# An antibody Fv against a phage coil-containing protein

The target was a coil-containing protein, or possibly one domain of it, from an unclassified member of the Caudoviricetes, the tailed phages. Its modelled binding site combined helices, strands and a short loop, and presented aromatic, aliphatic and charged side chains.

Target sequence: MATNTDTVFVTWVYANRTFDAMTENGCINFSTSIEELNSSLRAKGYERAGALEWRLKDEQNKTNRI

Starting Fv: VH: EVQLVQSGAEVKKPGASVKVSCKASGYTFTNYEIHWVRQAPGQGLEWIGGIDPKNGEAFYRRKFQGRVTMTADTSTSTVYMELSSLRSEDTAVYYCARLVKYSRRFDYWGQGTLVTVSS VL: DVQVTQSPSSLSASVGDRVTITCRSSESIEVEPDIYLLSWYLHKPGKAPQLLIYEASKRASGVPDRFSGSGSGTDFTLTISSLQPEDFATYYCQQTLYEPLTFGQGTKVEIK

Predicted structure:
């Protein structure tokens, strides 16, 4: 099984003045502070995969791979 | 290899519209956004906006909002930028460029399309 | 909007010279400590822009070692350690954390 929330891209949304954490299924969090958003993503079990890319850690993203 | 090939030069009158194409090849089209940047004569580079071809969502610099439309055709791996209500100030070379989302950098660029707006 | 301002606007140099160009952003473009969304491009008339540096200090694929980037906070530097004939061009910095994705006004590097 795969989840639609395995990868998060962070983007700036000018209309809202927020950084939005976006998945295939839409926004899972947002903040006016990128520091707060980063901390929130870590608390949700993501780790940074690029400057604006986060991926769910293996322990929390485990699937039955057979 | 990765290529972005743009349509040819255009000459337009004020008030008209122009549609510039950017055909991508050598990579998975829907994995990268395509953005547009222009350079007017004697000026620097100016970001216009971009589009995510995976879902067709476009986003524009505020000064172009209402005059610019960006679309993507996944069947031909082509994006289009249409600019309406042209003025002489819109005379520029227009570039498309591929965005690498995870570091937000433009790693490949089209060759540029000169759009001339004159009476 | 976040502005990025380059200095100098132009400079004259000889082949073999060390060249330094600075870029200052009006607001911090830090994502996390040591991660800054600042890119440098080379642009020659009649050619497409070419990415040189991204994330302030990372060289793009195929870019020679003589190009290096540094900086933090709001102050960034592109250095060309030994200028080559093909390096005479206009250089642009760009911030990409906030929309609009703004470019500096450019620095023209001319042959002395």
């Amino acid at each position: 099984m795969a989840t639609n929330t395995d990868t998060v891209f962070v983007t700036w949304v000018y209309a809202n003045r927020t950084f939005d954490a976006m998945t295939e299924n839409g926004c899972i969090n947002f903040s006016t502070s990128i520091e707060e958003l980063n901390s929130s993503l870590r608390a949700k079990g993501y780790e940074r995969a690029g400057a604006l890319e986060w991926r769910l850690k293996d322990e929390q993203n485990k699937t039955n791979r057979i | 290899e990765v290529q972005l090939v743009q349509s040819g030069a255009e000459v337009k009158k004020p008030g008209a519209s122009v549609k510039v194409s950017c055909k991508a090849s050598g990579y998975t089209f829907t994995n990268y956004e395509i953005h547009w940047v222009r350079q007017a004569p004697g000026q620097g580079l100016e970001w216009i906006g971009g589009i995510d071809p995976k879902n067709g969502e476009a986003f524009y610099r505020r000064k172009f909002q209402g005059r610019v439309t960006m679309t993507a055709d996944t069947s031909t791996s082509t994006v289009y930028m249409e600019l309406s209500s042209l003025r002489s100030e819109d005379t520029a070379v227009y570039y498309c460029a591929r965005l690498v989302k995870y570091s937000r950098r433009f790693d490949y660029w089209g060759q540029g399309t000169l759009v001339t707006v004159s009476s | 909007d976040v502005q990025v301002t380059q200095s100098p606007s132009s400079l004259s140099a000889s082949v073999g010279d060390r060249v330094t160009i600075t870029c200052r952003s009006s607001e911090s473009i830090e994502v996390e400590p040591d991660i800054y969304l600042l890119s440098w491009y080379l642009h020659k008339p009649g050619k497409a822009p070419q990415l040189l540096i991204y994330e302030a200090s990372k060289r793009a694929s195929g870019v020679p070692d003589r190009f290096s980037g540094s900086g933090s906070g709001t102050d960034f530097t592109l250095t060309i350690s030994s200028l080559q004939p093909e390096d005479f061009a206009t250089y642009y910095c760009q911030q990409t954390l906030y929309e609009p994705l703004t470019f500096g006004q450019g620095t023209k590097v001319e042959i002395k």

Binder residues carry the prefix VH or VL and are numbered sequentially along each chain, not by an antibody scheme. All structures were predicted, and every effect came from comparing computed interfaces rather than from measurement. Each round made one mutation in the baseline, the best design up to that point.

## The VL loops

Round 1 made VL L97Y in CDR-L3, where the leucine rested against target F19. As a result, much of the predicted affinity was lost. The variant could not be placed on the target with confidence, so one can only infer that tyrosine was too bulky or too polar for this spot.

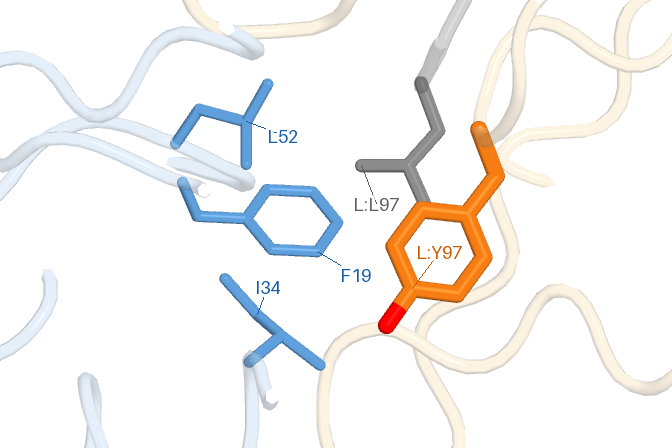
VL L97Y is shown with the old side chain in gray, the new one in orange, and target F19, I34 and L52 in blue. Only one of the repeated predictions is pictured each time, with dashes for its possible hydrogen bonds; only those that persist from model to model count as bonds in the text.

In round 2, VL V31A shortened a CDR-L1 valine that touched target I34 and L52 and hydrogen-bonded through its backbone to target N38. Following the mutation, predicted binding was reduced. No reliable complex emerged. Alanine retains the backbone groups but lacks two methyl groups, which suggested that the side-chain packing mattered.

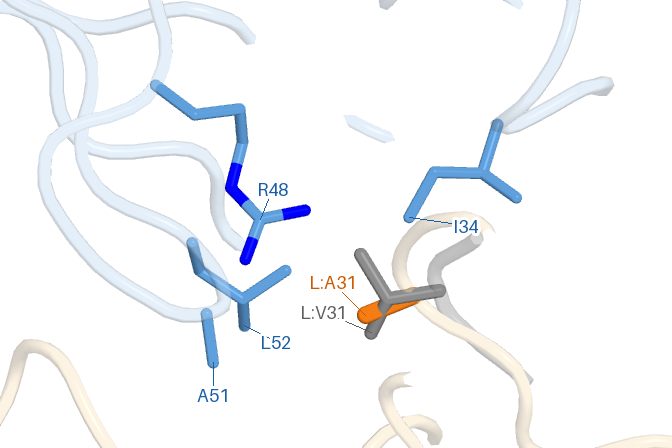
VL V31A is shown with target I34, R48, A51 and L52.

Round 3 reversed a charge with VL E32R. The glutamate had formed salt bridges with target R42 and R48 and also lay against the latter. The variant was predicted to bind far worse and was dropped. Its position was uncertain, but an arginine facing these target arginines would probably have turned attraction into repulsion.

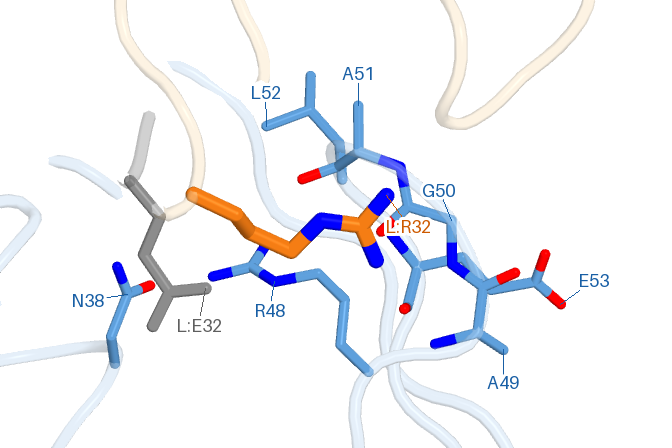
VL E32R is laid onto the baseline pose, with target residues including N38, R48 and E53.

Round 4 returned to the leucine beside target F19 with VL L97F. As a result, predicted affinity was lost, though less than with tyrosine. The model gave no dependable arrangement. Because phenylalanine has no hydroxyl, the aromatic ring itself appeared to be a poorer fit than the branched leucine.

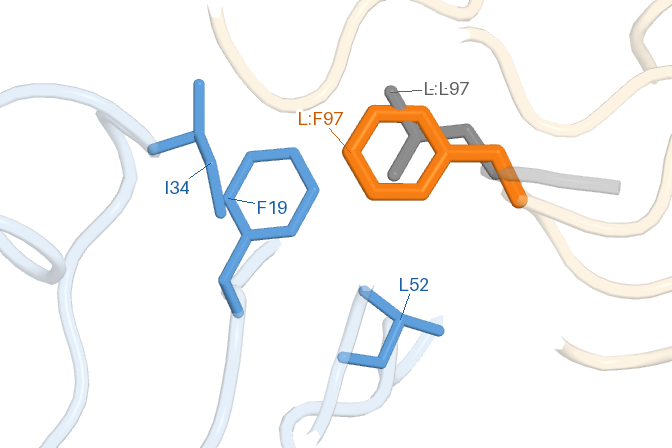
VL L97F is shown with target F19, I34 and L52.

## The target loop and its surroundings

In round 5, VH R104T replaced a CDR-H3 arginine that leaned on target L52. Following this mutation, predicted binding was essentially unaltered, and the baseline kept its arginine. Threonine still reached target L52, implying that this contact required neither a long side chain nor a positive charge.

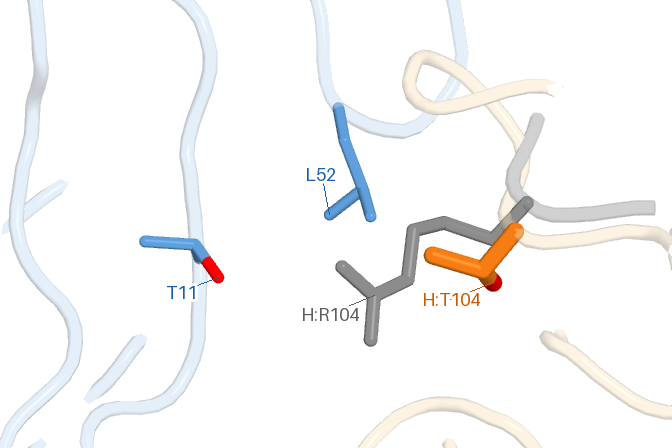
VH R104T is shown with target T11 and L52.

Round 6 made VL L37K at a CDR-L1 leucine that also met target L52. This variant was discarded, with far weaker predicted binding. It had no trustworthy pose; a likely cause was the cost of drawing a charged group out of water and setting it against a hydrophobic side chain.

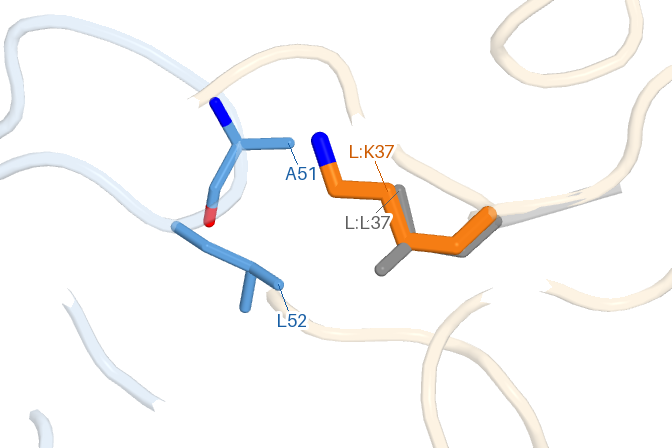
VL L37K is laid onto the baseline pose beside target A51 and L52.

In round 7, VL E32W put a large, neutral ring in place of the glutamate that paired with target R42 and R48. Computed affinity fell as a result, and the binding geometry was left unresolved. Removing the charge cost less than reversing it had, consistent with an electrostatic role for the glutamate.

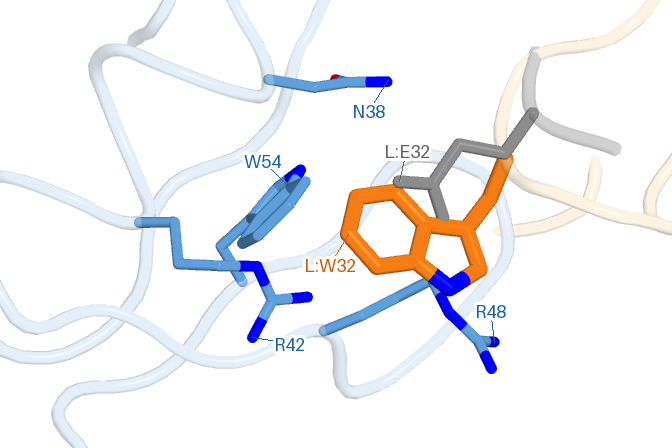
VL E32W is shown with target N38, R42, R48 and W54.

Round 8 introduced VL E55D in CDR-L2, where the glutamate contacted target A51. Following the mutation, modelled binding was reduced. The new contacts could not be assigned reliably. Aspartate has the same charge but is one methylene shorter, so reach probably mattered here.

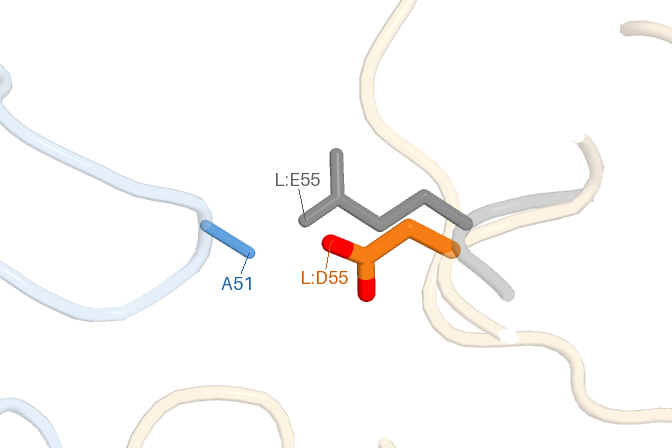
VL E55D is shown with target A51.

Round 9 revisited the CDR-L1 leucine against target L52 with VL L37V. The variant was predicted to bind better and became the baseline. Valine preserved the contact, while VL V31 gained packing against target A51 and VL E32 gained a hydrogen bond to target N38. A smaller side chain that remained hydrophobic may have let CDR-L1 settle more closely.

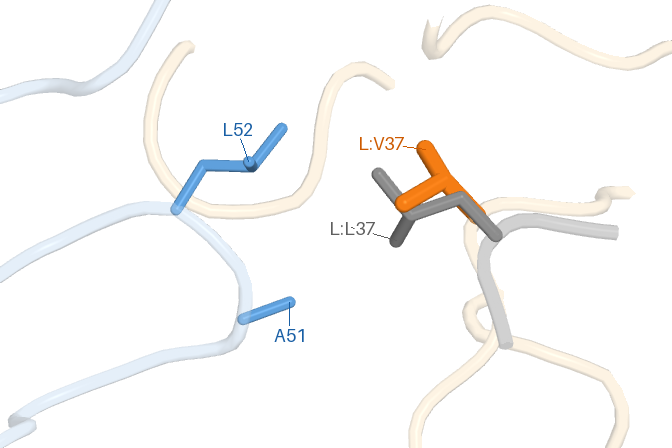
VL L37V is shown with target A51 and L52.

## The target's aromatic residues

In round 10, VL Y98I replaced a CDR-L3 tyrosine that lay against target W12 and F19. The result was a large loss of predicted affinity. Isoleucine still touched both rings, and VL V31 shifted from target A51 to L52. Contact alone thus seemed insufficient: a broad, flat ring probably complemented these aromatics better than a branched chain did.

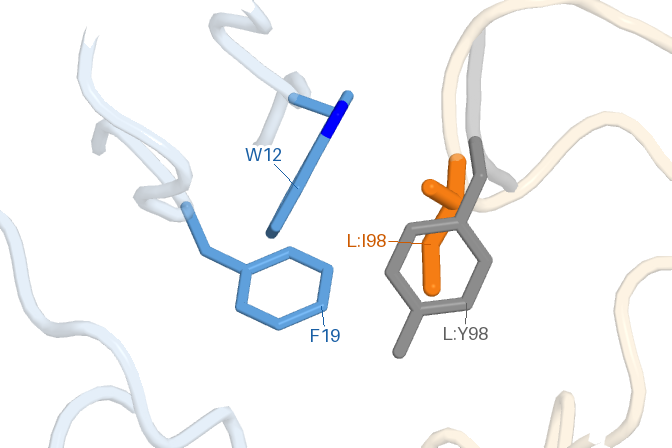
VL Y98I is shown with target W12 and F19.

Round 11 made VH K101P at a CDR-H3 lysine that rested on target F9. Following this mutation, predicted binding was sharply reduced, and no convincing complex was obtained. Proline restricts the backbone as well as removing the long side chain, so it may have disturbed the backbone hydrogen bonds between neighbouring VH Y102 and the target.

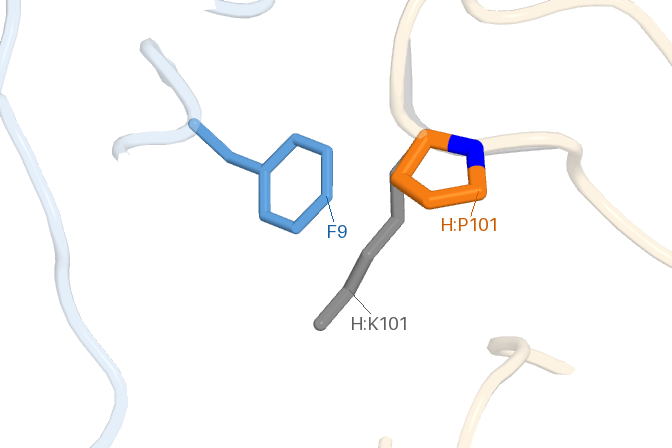
VH K101P is shown with target F9.

## CDR-L1 and CDR-H3 around the target loop

In round 12, VL V31Q changed the valine that now touched target I34 and A51, with its backbone still bonded to target N38. The variant was dropped because its predicted binding was far worse. Its placement was unreliable. Taken with the alanine result, the effect of the longer, polar glutamine suggested a snug hydrophobic space of about valine's size.

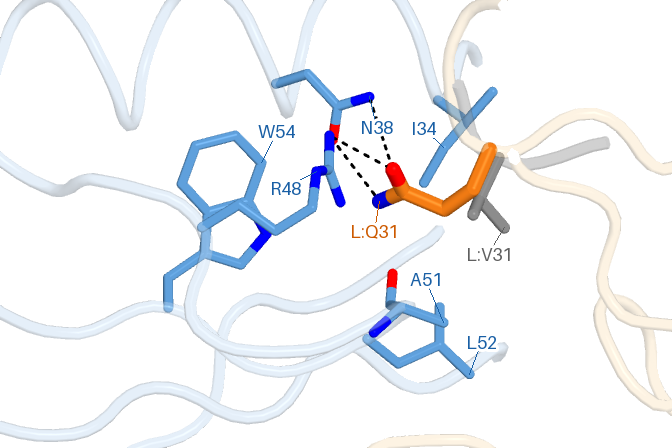
VL V31Q is shown with target residues including I34, N38 and A51.

Round 13 tried VH R104N at the arginine beside target L52. As a result, predicted affinity was gained, and the mutation joined VL L37V in the baseline. Asparagine touched the same leucine, so the contacts did not explain the gain. Threonine had also removed length and charge without benefit, which pointed to something more particular to asparagine, perhaps its backbone preferences.

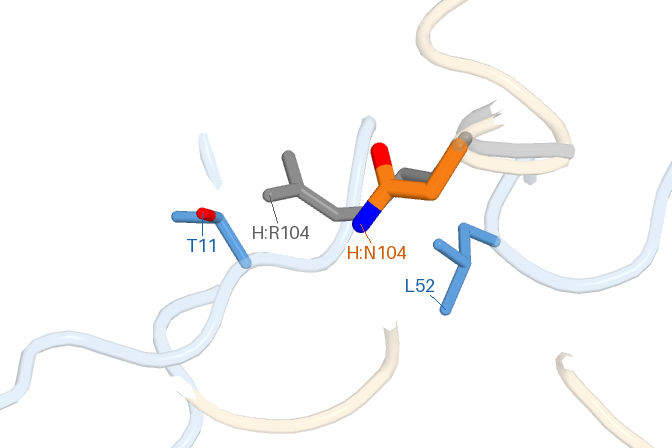
VH R104N is shown with target T11 and L52.

In round 14, VL I35Y enlarged a CDR-L1 residue that contacted target A51 in this baseline. Following the mutation, modelled binding was greatly reduced. Tyrosine spread across target R48, G50 and A51, VH Y102 reached target T7, and VL E55 hydrogen-bonded to the backbone of target A51. However, VH Y102 lost its backbone hydrogen bond with that alanine, and framework residue VH R62 lost its packing on target Y14 and its proximity to the like-charged target R17. The ring may have made its extra contacts by pushing the interface out of register.

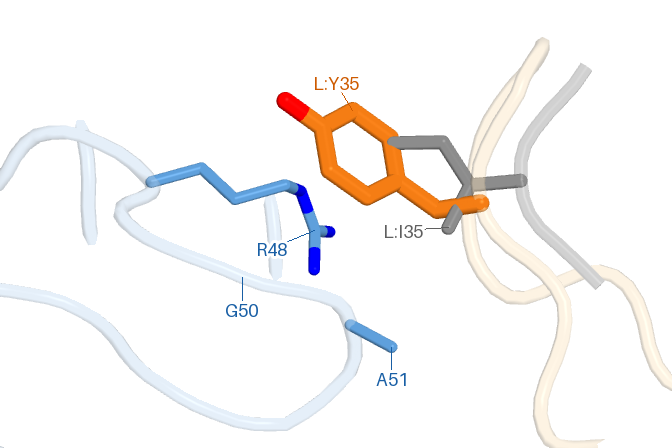
VL I35Y is shown with target R48, G50 and A51.

## The CDR3 loops against the target strands

Round 15 made VL Y98D at the tyrosine that covered target W12 and F19. This variant was predicted to bind far worse and was set aside. It adopted no well-defined pose. A small, charged side chain would be a poor partner for these rings, which again suggested that the position needed an aromatic surface.

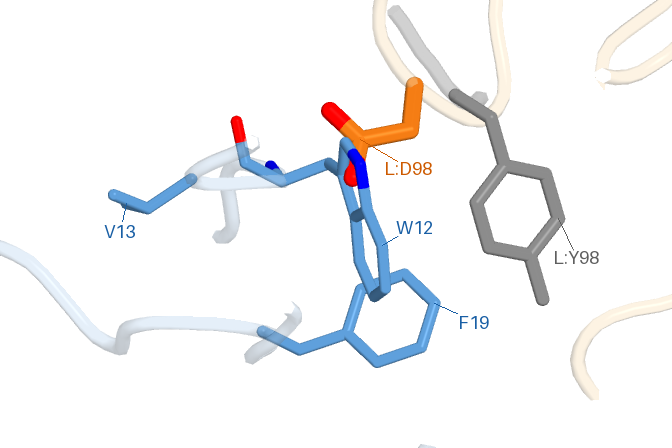
VL Y98D is laid onto the baseline pose beside target W12, V13 and F19.

In round 16, VH Y102S replaced a tyrosine that touched target F9 and E53 and formed backbone-to-backbone hydrogen bonds with target A51 and L52. Predicted affinity rose as a result, and the mutation was carried forward. Serine gave up target F9 but kept the other interactions. VL I35 gained contact with target R48, and VL E55 hydrogen-bonded to the backbone of target A51. VH R62 lost its hydrogen bond and packing with target Y14, but also left the vicinity of the positively charged target R17. The backbone therefore seemed to be the important part of VH position 102, and a small side chain may have eased the fit around it.

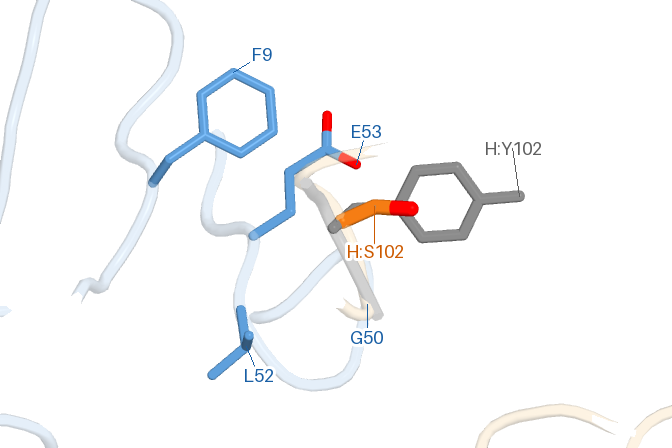
VH Y102S is shown with target F9, G50, L52 and E53.

Round 17 made VL L97Q at the leucine adjoining target F19. Following this mutation, predicted binding was reduced, so leucine was retained. Glutamine still met target F19, and VH R62 recovered its hydrogen bond and packing with target Y14, but VL I35 lost contact with target R48. The polar amide was probably a poorer match than leucine for the phenyl ring.

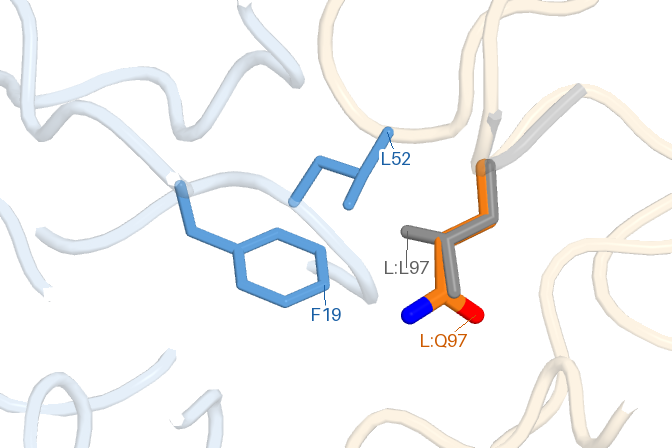
VL L97Q is shown with target F19 and L52.

## The whole interface

The best design combined VL L37V, VH R104N and VH Y102S. It was predicted to bind far better than the starting Fv, and its interface was modelled with confidence.

Final Fv: VH: EVQLVQSGAEVKKPGASVKVSCKASGYTFTNYEIHWVRQAPGQGLEWIGGIDPKNGEAFYRRKFQGRVTMTADTSTSTVYMELSSLRSEDTAVYYCARLVKSSNRFDYWGQGTLVTVSS VL: DVQVTQSPSSLSASVGDRVTITCRSSESIEVEPDIYVLSWYLHKPGKAPQLLIYEASKRASGVPDRFSGSGSGTDFTLTISSLQPEDFATYYCQQTLYEPLTFGQGTKVEIK

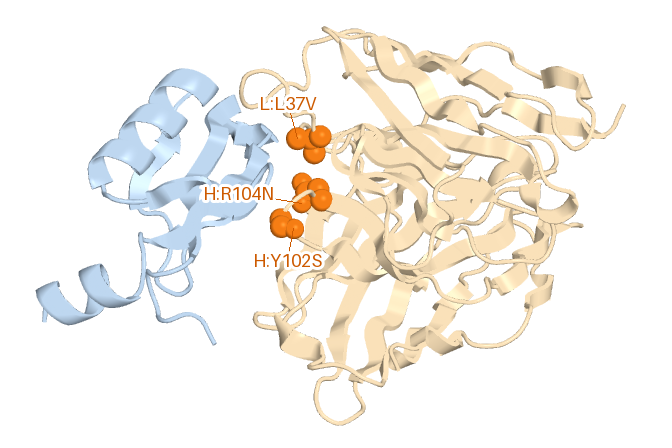
The final complex is shown with the target in pale blue, the binder in pale orange, and side chains that differ from the start as orange spheres.

The predictions favored a binder that fitted closely around the target's A51–L52 loop. A small serine at VH 102 paired with its backbone, asparagine at VH 104 lay alongside it, and compact hydrophobic residues at VL 31, 35 and 37 enclosed it. Glutamate was preferred at VL 55, apparently for its reach, and at VL 32, for its charge opposite target R42 and R48. The target's aromatic residues were best served by VL Y98 against W12 and F19, VL L97 against F19, and VH K101 against F9.

The predictions disfavored aromatic bulk at VL 35 and 97, polar or charged replacements at the hydrophobic contacts of VL 31, 37 and 97, and shorter side chains at VL 31 and 55. They also argued against removing the negative charge at VL 32 or the ring at VL 98, and against proline at VH 101, next to the backbone pairing.